# Side-chain substitutions in a minibinder against a Megaviricetes rhodanese domain

The target is a rhodanese domain-containing protein from Megaviricetes.

Target sequence: MGNTQSMKKINFEDMQTIIKNPELYLIINTLSISDQKCLIINTTLAEEEEIVINKYLKKNKNIRIIIYGKNCNDESIYKKYKQLLSLGFYNIFIFIGGMFEWLMLQDIYGKELFPTTKEELDFLRYKPNSILSIALLEN

Starting binder sequence: GGDEEEDEDFGDFKRKFIEELQQYIEHLRDEFAAPRKELRELQEELKNNDDDDDDDDLERKIARIRRELARIVYKLVEAEFILAQFILSQ

A model of the two together, with the target as the first chain:
Amino acid sequence: MGNTQSMKKINFEDMQTIIKNPELYLIINTLSISDQKCLIINTTLAEEEEIVINKYLKKNKNIRIIIYGKNCNDESIYKKYKQLLSLGFYNIFIFIGGMFEWLMLQDIYGKELFPTTKEELDFLRYKPNSILSIALLEN
Amino acid sequence: GGDEEEDEDFGDFKRKFIEELQQYIEHLRDEFAAPRKELRELQEELKNNDDDDDDDDLERKIARIRRELARIVYKLVEAEFILAQFILSQ
């Protein structure tokens, strides 16, 4: 019985495969309310998430769940991951680069290869926040 | 005691590492702009070009720039992830 628990991470190519097979995957986002207008295609709407999760709790905990957030520093991904584990789900995968990576790649390769529910051209809105405190360095 | 200097030196090392990594991240973001602009210009040129001989040359340039941009995206995501993990370990 495996004694190692590690978070399963997927890349953008995996994500491209996932969105083409929406009946096989449950895609969940952890974006803020203000960021819900532009989602990776086939993402479960946040308002429907609880209903869908409860359905799979009763029926099929084998469902493959994909979690993504704003960017690679989005701590809400880990909170959602732990929540789903505690409910008994075990096929949980994380798209670490999140919306930031997806929109940068959409800008490069186009929306057919990196589709979203709405157009958002300003991918910098999704970049990780600056962590360095310049105020601590300023006299 | 050397312990106080060692603690301060380690704190200085962590601060410099964070600053250097953040400067690298900003550099990558800055490096993205020019090739992104060039990509858009080449894509527009390809749309308006009726000369078949030039299309192959334009497509090769576009492919090269896409590879450069994708490499920048990969490095940026990796660097930002490393920065976040390092800060969270403090």

All structures and binding effects here are computed and would need confirming by experiment.

## Candidate 1: I18→L, A70→M and E80→V

Relative to the starting design, I18→L, A70→M and E80→V together weaken the predicted association. Originally, binder A70 rests against target Y109 and binder E80 against target P128, both from helix 2, while I18 in helix 1 has no steady partner.

The variant cannot be placed reliably on the target. Methionine may crowd Y109, or valine may be too short to reach P128, but the effects cannot be separated. The starting design remains the current lead.

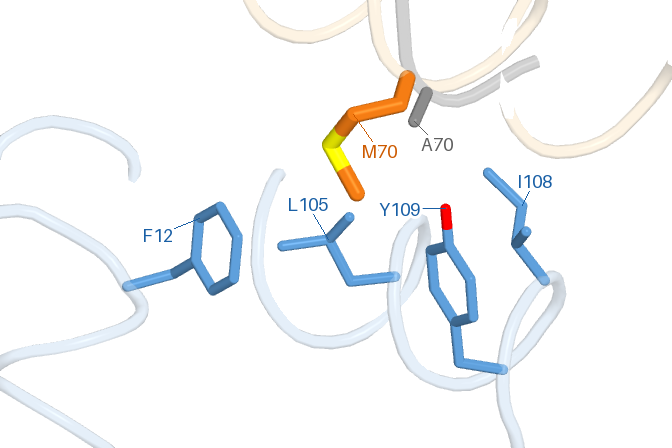
A70→M beside target F12, L105, I108 and Y109, with the old side chain gray, the new one orange and target residues blue. The close-ups each come from a single predicted structure, whose polar contacts are dashed; a bond that most other predictions lack is treated as absent in the text.

## Candidate 2: F32→H

Should F32→H be adopted, the target is expected to be held more weakly. Binder F32, in helix 1, lays its ring against target I108, a hydrophobic side chain that binder L39, R66 and L69 also touch.

With histidine, the binding arrangement becomes uncertain. Its ring is smaller and more polar, so a reasonable inference is that it covers I108 less well and costs more to bury. F32 stays.

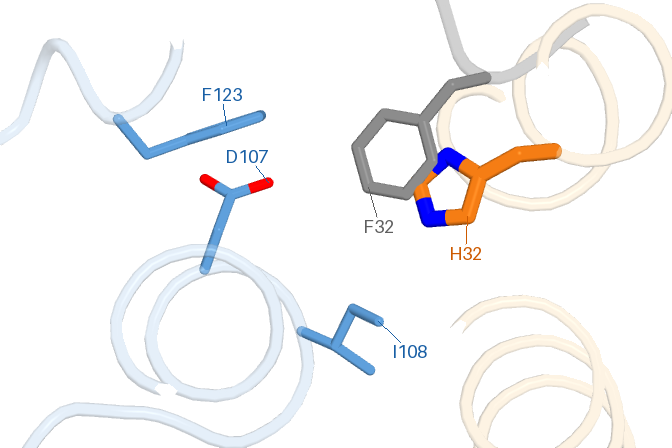
F32→H with target D107, I108 and F123.

## Candidate 3: I18→Y

With the current lead as the baseline, I18→Y lowers predicted affinity. Binder I18 makes no consistent contact in the starting complex, and the tyrosine variant has no dependable modelled position on the target.

The contacts do not explain this loss. A bulky ring might disturb packing around helix 1, but that is speculation. I18 is retained.

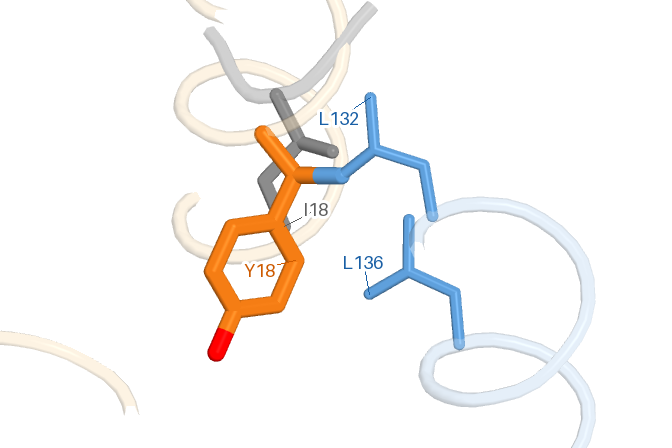
I18→Y with target L132 and L136.

## Candidate 4: A70→N

For A70→N, the computed verdict is strongly stabilizing for binding. Where binder A70 only packs against target Y109, asparagine keeps that packing and adds a hydrogen bond to it. Farther along helix 2, binder Q85 gains a hydrogen bond to target Y78.

Tyrosine offers both a ring to lean on and a polar hydroxyl, and a compact, neutral amide plausibly suits that combination. The distant change suggests that the helix also settles a little differently, so the gain may not all be local. This candidate becomes the current lead.

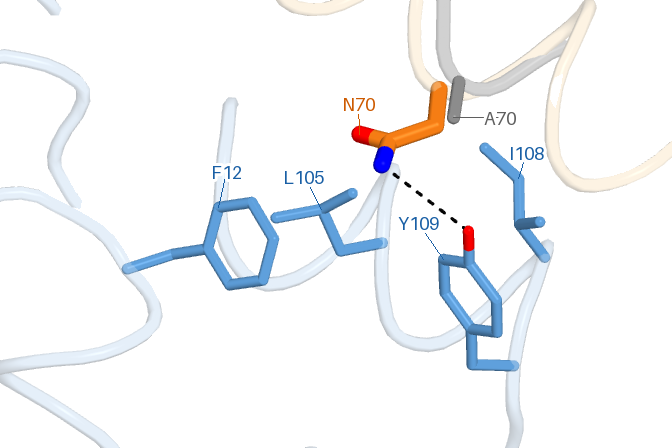
A70→N with target F12, L105, I108 and Y109.

## Candidate 5: Q22→V

Relative to the current lead, Q22→V leaves the predicted association essentially unaltered. Binder Q22, in helix 1, touches target L132, and valine does the same.

The contact apparently needs only some carbon surface, which either side chain supplies, and making it more hydrophobic brings no clear benefit. The lead keeps Q22.

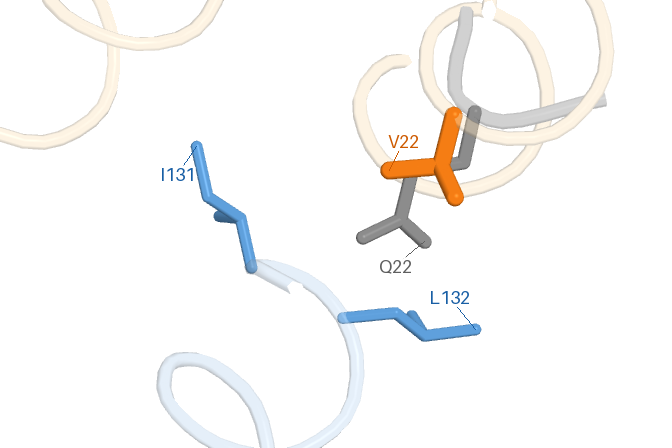
Q22→V with target I131 and L132.

## Candidate 6: F32→E, N70→H and E80→D

If F32→E, N70→H and E80→D are adopted, the expected hold on the target is far weaker. In the lead, binder F32 packs against target I108 and F123, binder N70 packs and hydrogen-bonds with target Y109, and binder E80 meets target P128.

No trustworthy complex emerges for the variant. Glutamate at 32 would put a charge against hydrophobic groups, a concern consistent with the earlier histidine result. However, the bulkier residue at 70 and the shorter one at 80 could also contribute. All three are dropped.

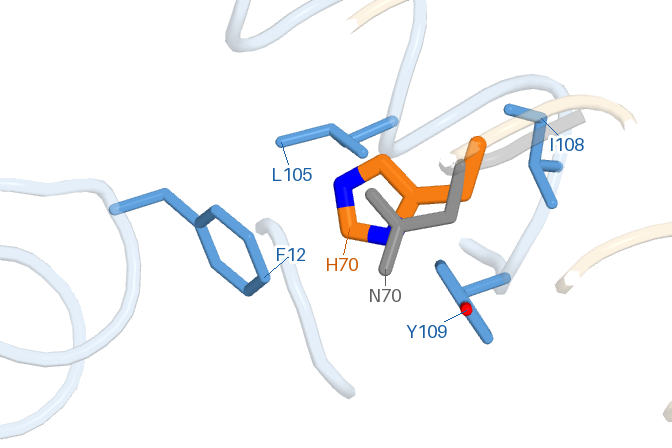
N70→H with target F12, L105, I108 and Y109, the variant superimposed on the earlier design's pose.

## Candidate 7: E80→Q, F81→Q and L83→M

Taking the current lead as baseline, E80→Q, F81→Q and L83→M sharply lower computed affinity. All three sit in binder helix 2. Beforehand, E80 touches target P128, F81 lies against target K9, C72 and I96, and L83 has no stable contact.

How the variant would sit on the target is unresolved. Losing F81 is a plausible cause, since a flexible polar side chain replaces a broad nonpolar face, but this candidate does not isolate it. The lead is unchanged.

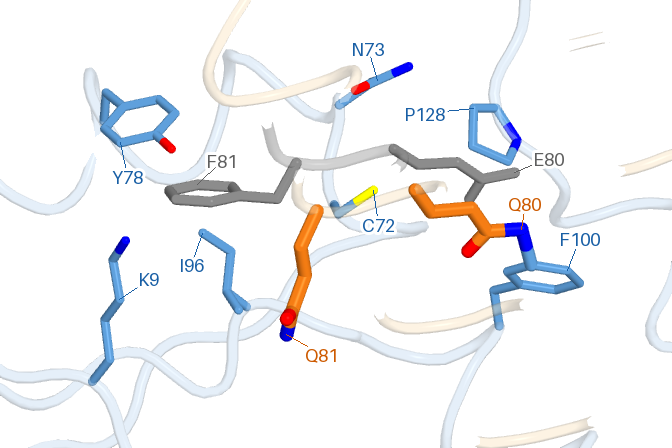
E80→Q and F81→Q with target K9, C72, N73, Y78, I96, F100 and P128.

## Candidate 8: Y74→Q

The prediction for Y74→Q is that it stabilizes binding. Binder Y74, in helix 2, has no steady partner despite its size. Glutamine packs against target F12 and hydrogen-bonds to target E101. It seems well matched to this mixed surface, with methylene groups for the ring and an amide to donate to the carboxylate.

Nearby, binder R66 gains a hydrogen bond to target Y109 involving the backbone, while binder N70 loses its own bond to Y109. That particular N70 bond is therefore apparently dispensable. Q74 joins N70 in the current lead.

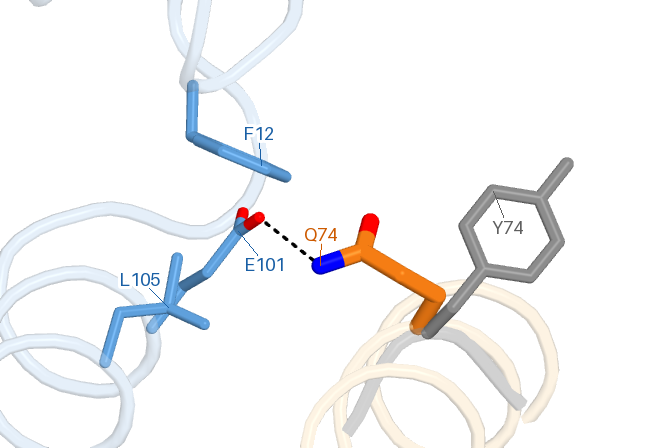
Y74→Q with target F12, E101 and L105.

## Candidate 9: I87→V

Compared with the current lead, I87→V makes no appreciable difference to the modelled association. Near the end of helix 2, binder I87 packs against target I131 and I134, whereas the shorter valine only grazes I131.

Giving up this packing at little cost suggests that this edge of the interface contributes modestly. With nothing gained, I87 stays.

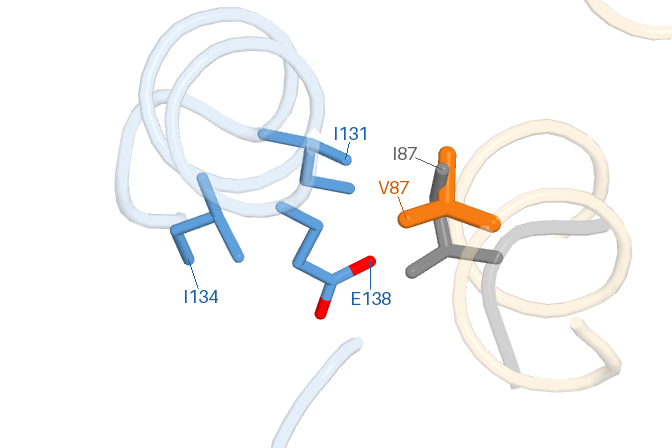
I87→V with target I131, I134 and E138.

## Candidate 10: R66→F, N70→I and Q74→L

Should R66→F, N70→I and Q74→L be adopted, the target is predicted to be held much more weakly. These positions run along one face of binder helix 2. R66 packs and hydrogen-bonds with target I108 and Y109, N70 touches target F12 and Y109, and Q74 links target F12 and E101.

The hydrophobic version yields no credible bound arrangement. None of its new side chains can hydrogen-bond, so target E101 and the backbone at I108 could be covered without a polar partner. Poor shape is another possibility, and no single substitution can be blamed. The polar trio is retained.

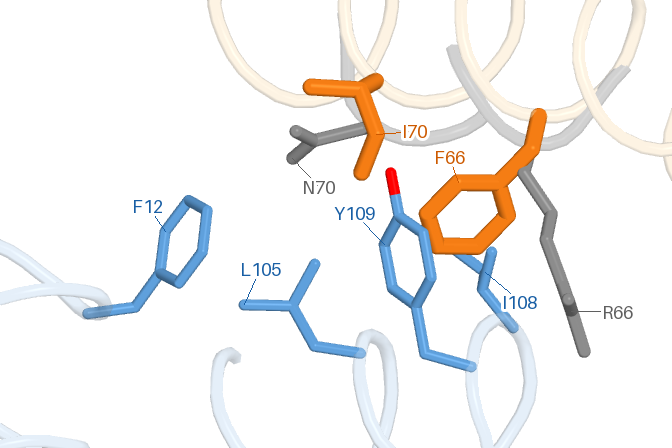
R66→F and N70→I with target F12, L105, I108 and Y109, the variant overlaid on the earlier design's pose.

## Candidate 11: A84→Q

Against the current lead, A84→Q keeps predicted affinity near baseline. Binder A84, in helix 2, touches target loop residue N73. Glutamine preserves that contact and adds a hydrogen bond to the N73 backbone.

The new bond may only repay the cost of displacing water and immobilizing a flexible side chain. A84 stays.

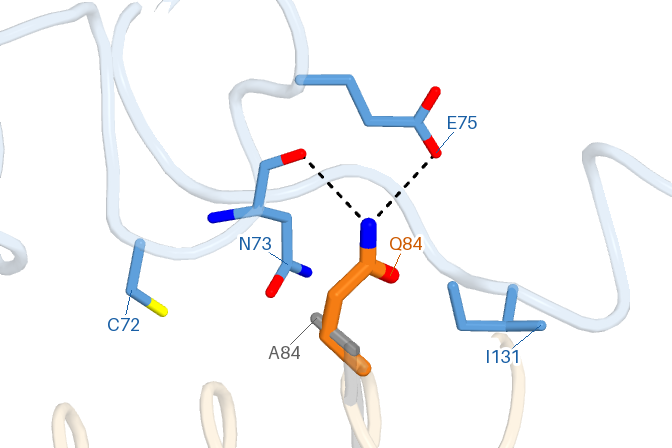
A84→Q with target C72, N73, E75 and I131.

## Candidate 12: V73→M

V73→M comes out as strongly destabilizing for binding in the prediction. Binder V73 sits in the middle of the helix 2 contact face, against target M104 and L105. With methionine, the binder no longer has a well-defined placement.

Both residues are hydrophobic, which points to size or shape. Valine probably fills a shallow space where a longer chain would hold the helices apart. The lead keeps V73.

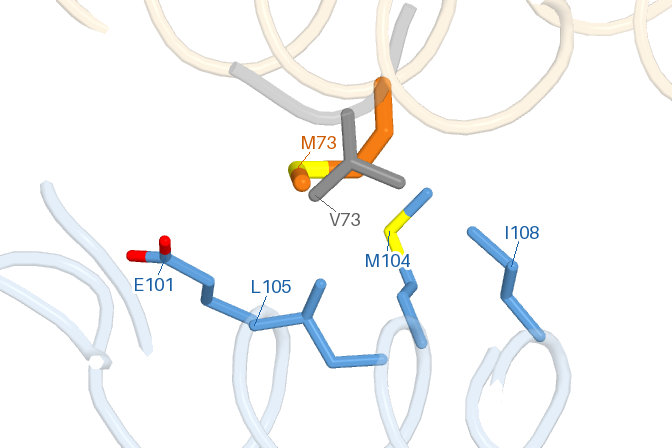
V73→M with target E101, M104, L105 and I108.

## Candidate 13: N70→D

Relative to the current lead, N70→D greatly weakens the computed association. Binder N70 packs against target F12 and Y109. Aspartate keeps the Y109 packing and even hydrogen-bonds to it, but the F12 contact disappears, as does the backbone hydrogen bond between binder R66 and target Y109. Binder L88 picks up a contact with target Y78.

Since the two side chains are almost the same shape, charge is the likely problem. A carboxylate is costly to strip of water beside aromatic rings, and a hydrogen bond need not make up for that. N70 stays.

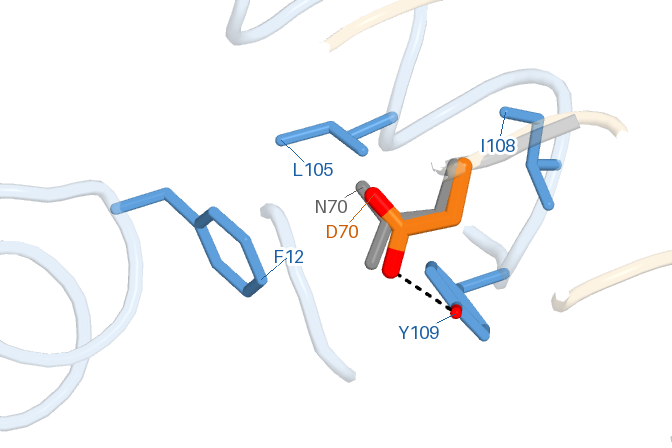
N70→D with target F12, L105, I108 and Y109.

## Candidate 14: F81→Y

With F81→Y adopted, the target is expected to be held about equally tightly. Binder F81 packs against target K9, C72 and I96, and tyrosine retains K9 and I96 while losing C72.

The shared ring seems to do the useful work, and the added hydroxyl finds no hydrogen-bond partner on the target. F81 is kept.

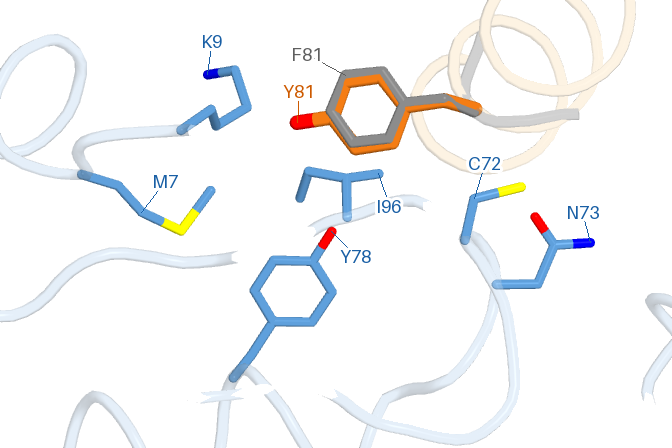
F81→Y with target M7, K9, C72, N73, Y78 and I96.

## Candidate 15: R64→A

From the baseline of the current lead, R64→A leaves predicted affinity about where it is. Neither arginine nor alanine at this position in binder helix 2 makes a steady target contact.

That fits a site outside the interface, where even removing a charge matters little. The substitution is not carried forward.

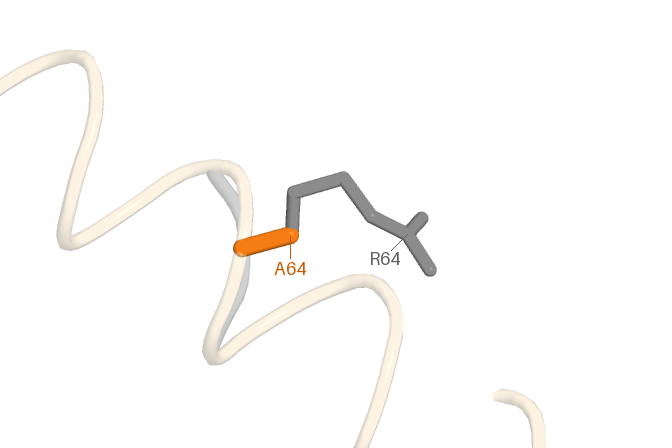
R64→A, with no target residue close enough to be drawn.

## Candidate 16: D12→P, R29→E and R66→Q

The computed verdict on D12→P, R29→E and R66→Q together is stabilizing for binding. In helix 1, binder R29 puts a positive charge close to target K127, and glutamate turns that pairing into a salt bridge. In helix 2, binder Q66 reproduces the contacts of arginine, including packing on target I108 and Y109 and the hydrogen bond to the I108 backbone. Binder position 12 has no steady target contact either way.

The charge reversal is the most obvious chemical explanation, though it is not tested alone and the other substitutions may contribute. All three enter the current lead.

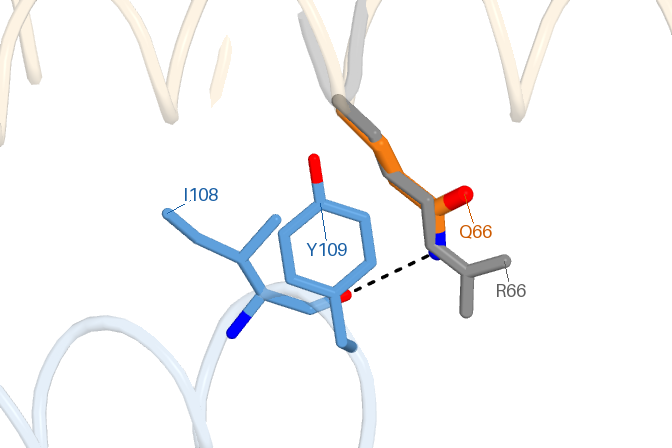
R66→Q with target I108 and Y109.

## Candidate 17: D3→E

Relative to the current lead, D3→E does not noticeably alter the predicted association. Binder position 3 lies in the N-terminal loop, where neither residue steadily touches the target.

Adding a methylene while keeping the charge would be expected to do little here. D3 stays.

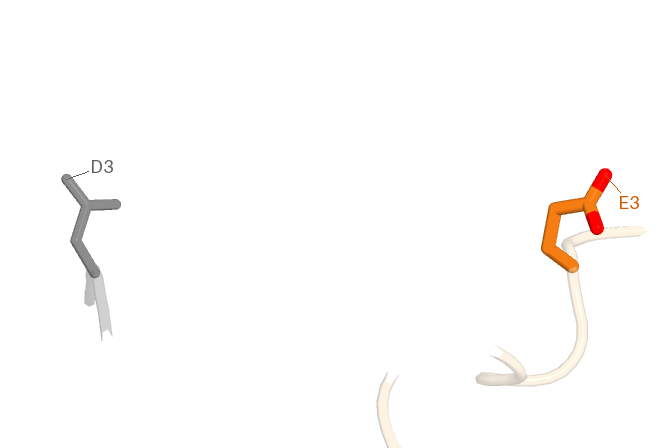
D3→E, the old binder laid onto the new pose, with no target residue near enough to be drawn.

## The final design and what this target wants

The best design overall is candidate 16, which carries D12→P, R29→E, R66→Q, A70→N and Y74→Q. It is predicted to bind far better than the starting design, with a confidently modelled interface.

Final binder sequence: GGDEEEDEDFGPFKRKFIEELQQYIEHLEDEFAAPRKELRELQEELKNNDDDDDDDDLERKIARIQRELNRIVQKLVEAEFILAQFILSQ

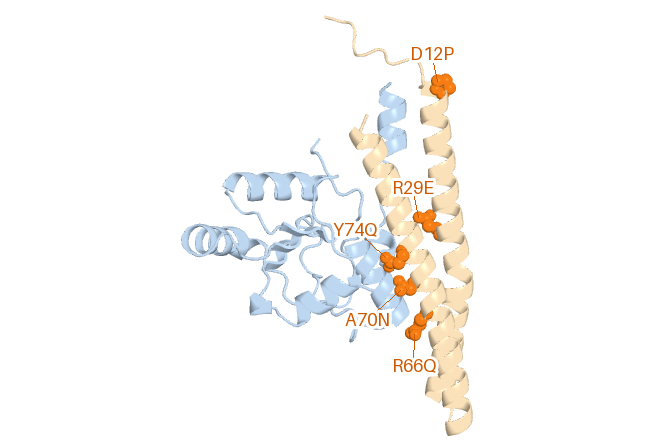
The whole final complex, target pale blue and binder pale orange, with side chains that differ from the start as orange spheres.

The predictions favor a close-fitting hydrophobic center. Binder F32, L39 and L69 surround target I108, V73 meets target M104 and L105, and L76 meets target F100 and M104. Of these, only 32 and 73 are varied, and the results argue for a nonpolar ring at 32 and a compact side chain at 73. At binder 81, either phenylalanine or tyrosine suits target K9 and I96.

Beside that center, the predictions favor neutral amides: binder N70 against target F12 and Y109, and Q74 reaching target E101. Binder 66 can bond to the target I108 backbone as either glutamine or arginine. Opposite charges pair up along helix 1, with binder R36 and R40 meeting target D107 and binder E29 meeting target K127, although their individual contributions are not isolated.

The modelled results warn against histidine at binder 32, tyrosine at 18, aspartate at 70, methionine at 73, and making 66, 70 and 74 hydrophobic together. The substitutions tried at binder 3, 22, 64, 84 and 87 change little. Overall, shape and charge that suit the local target surface appear to matter more than simply adding bulk or another hydrogen bond.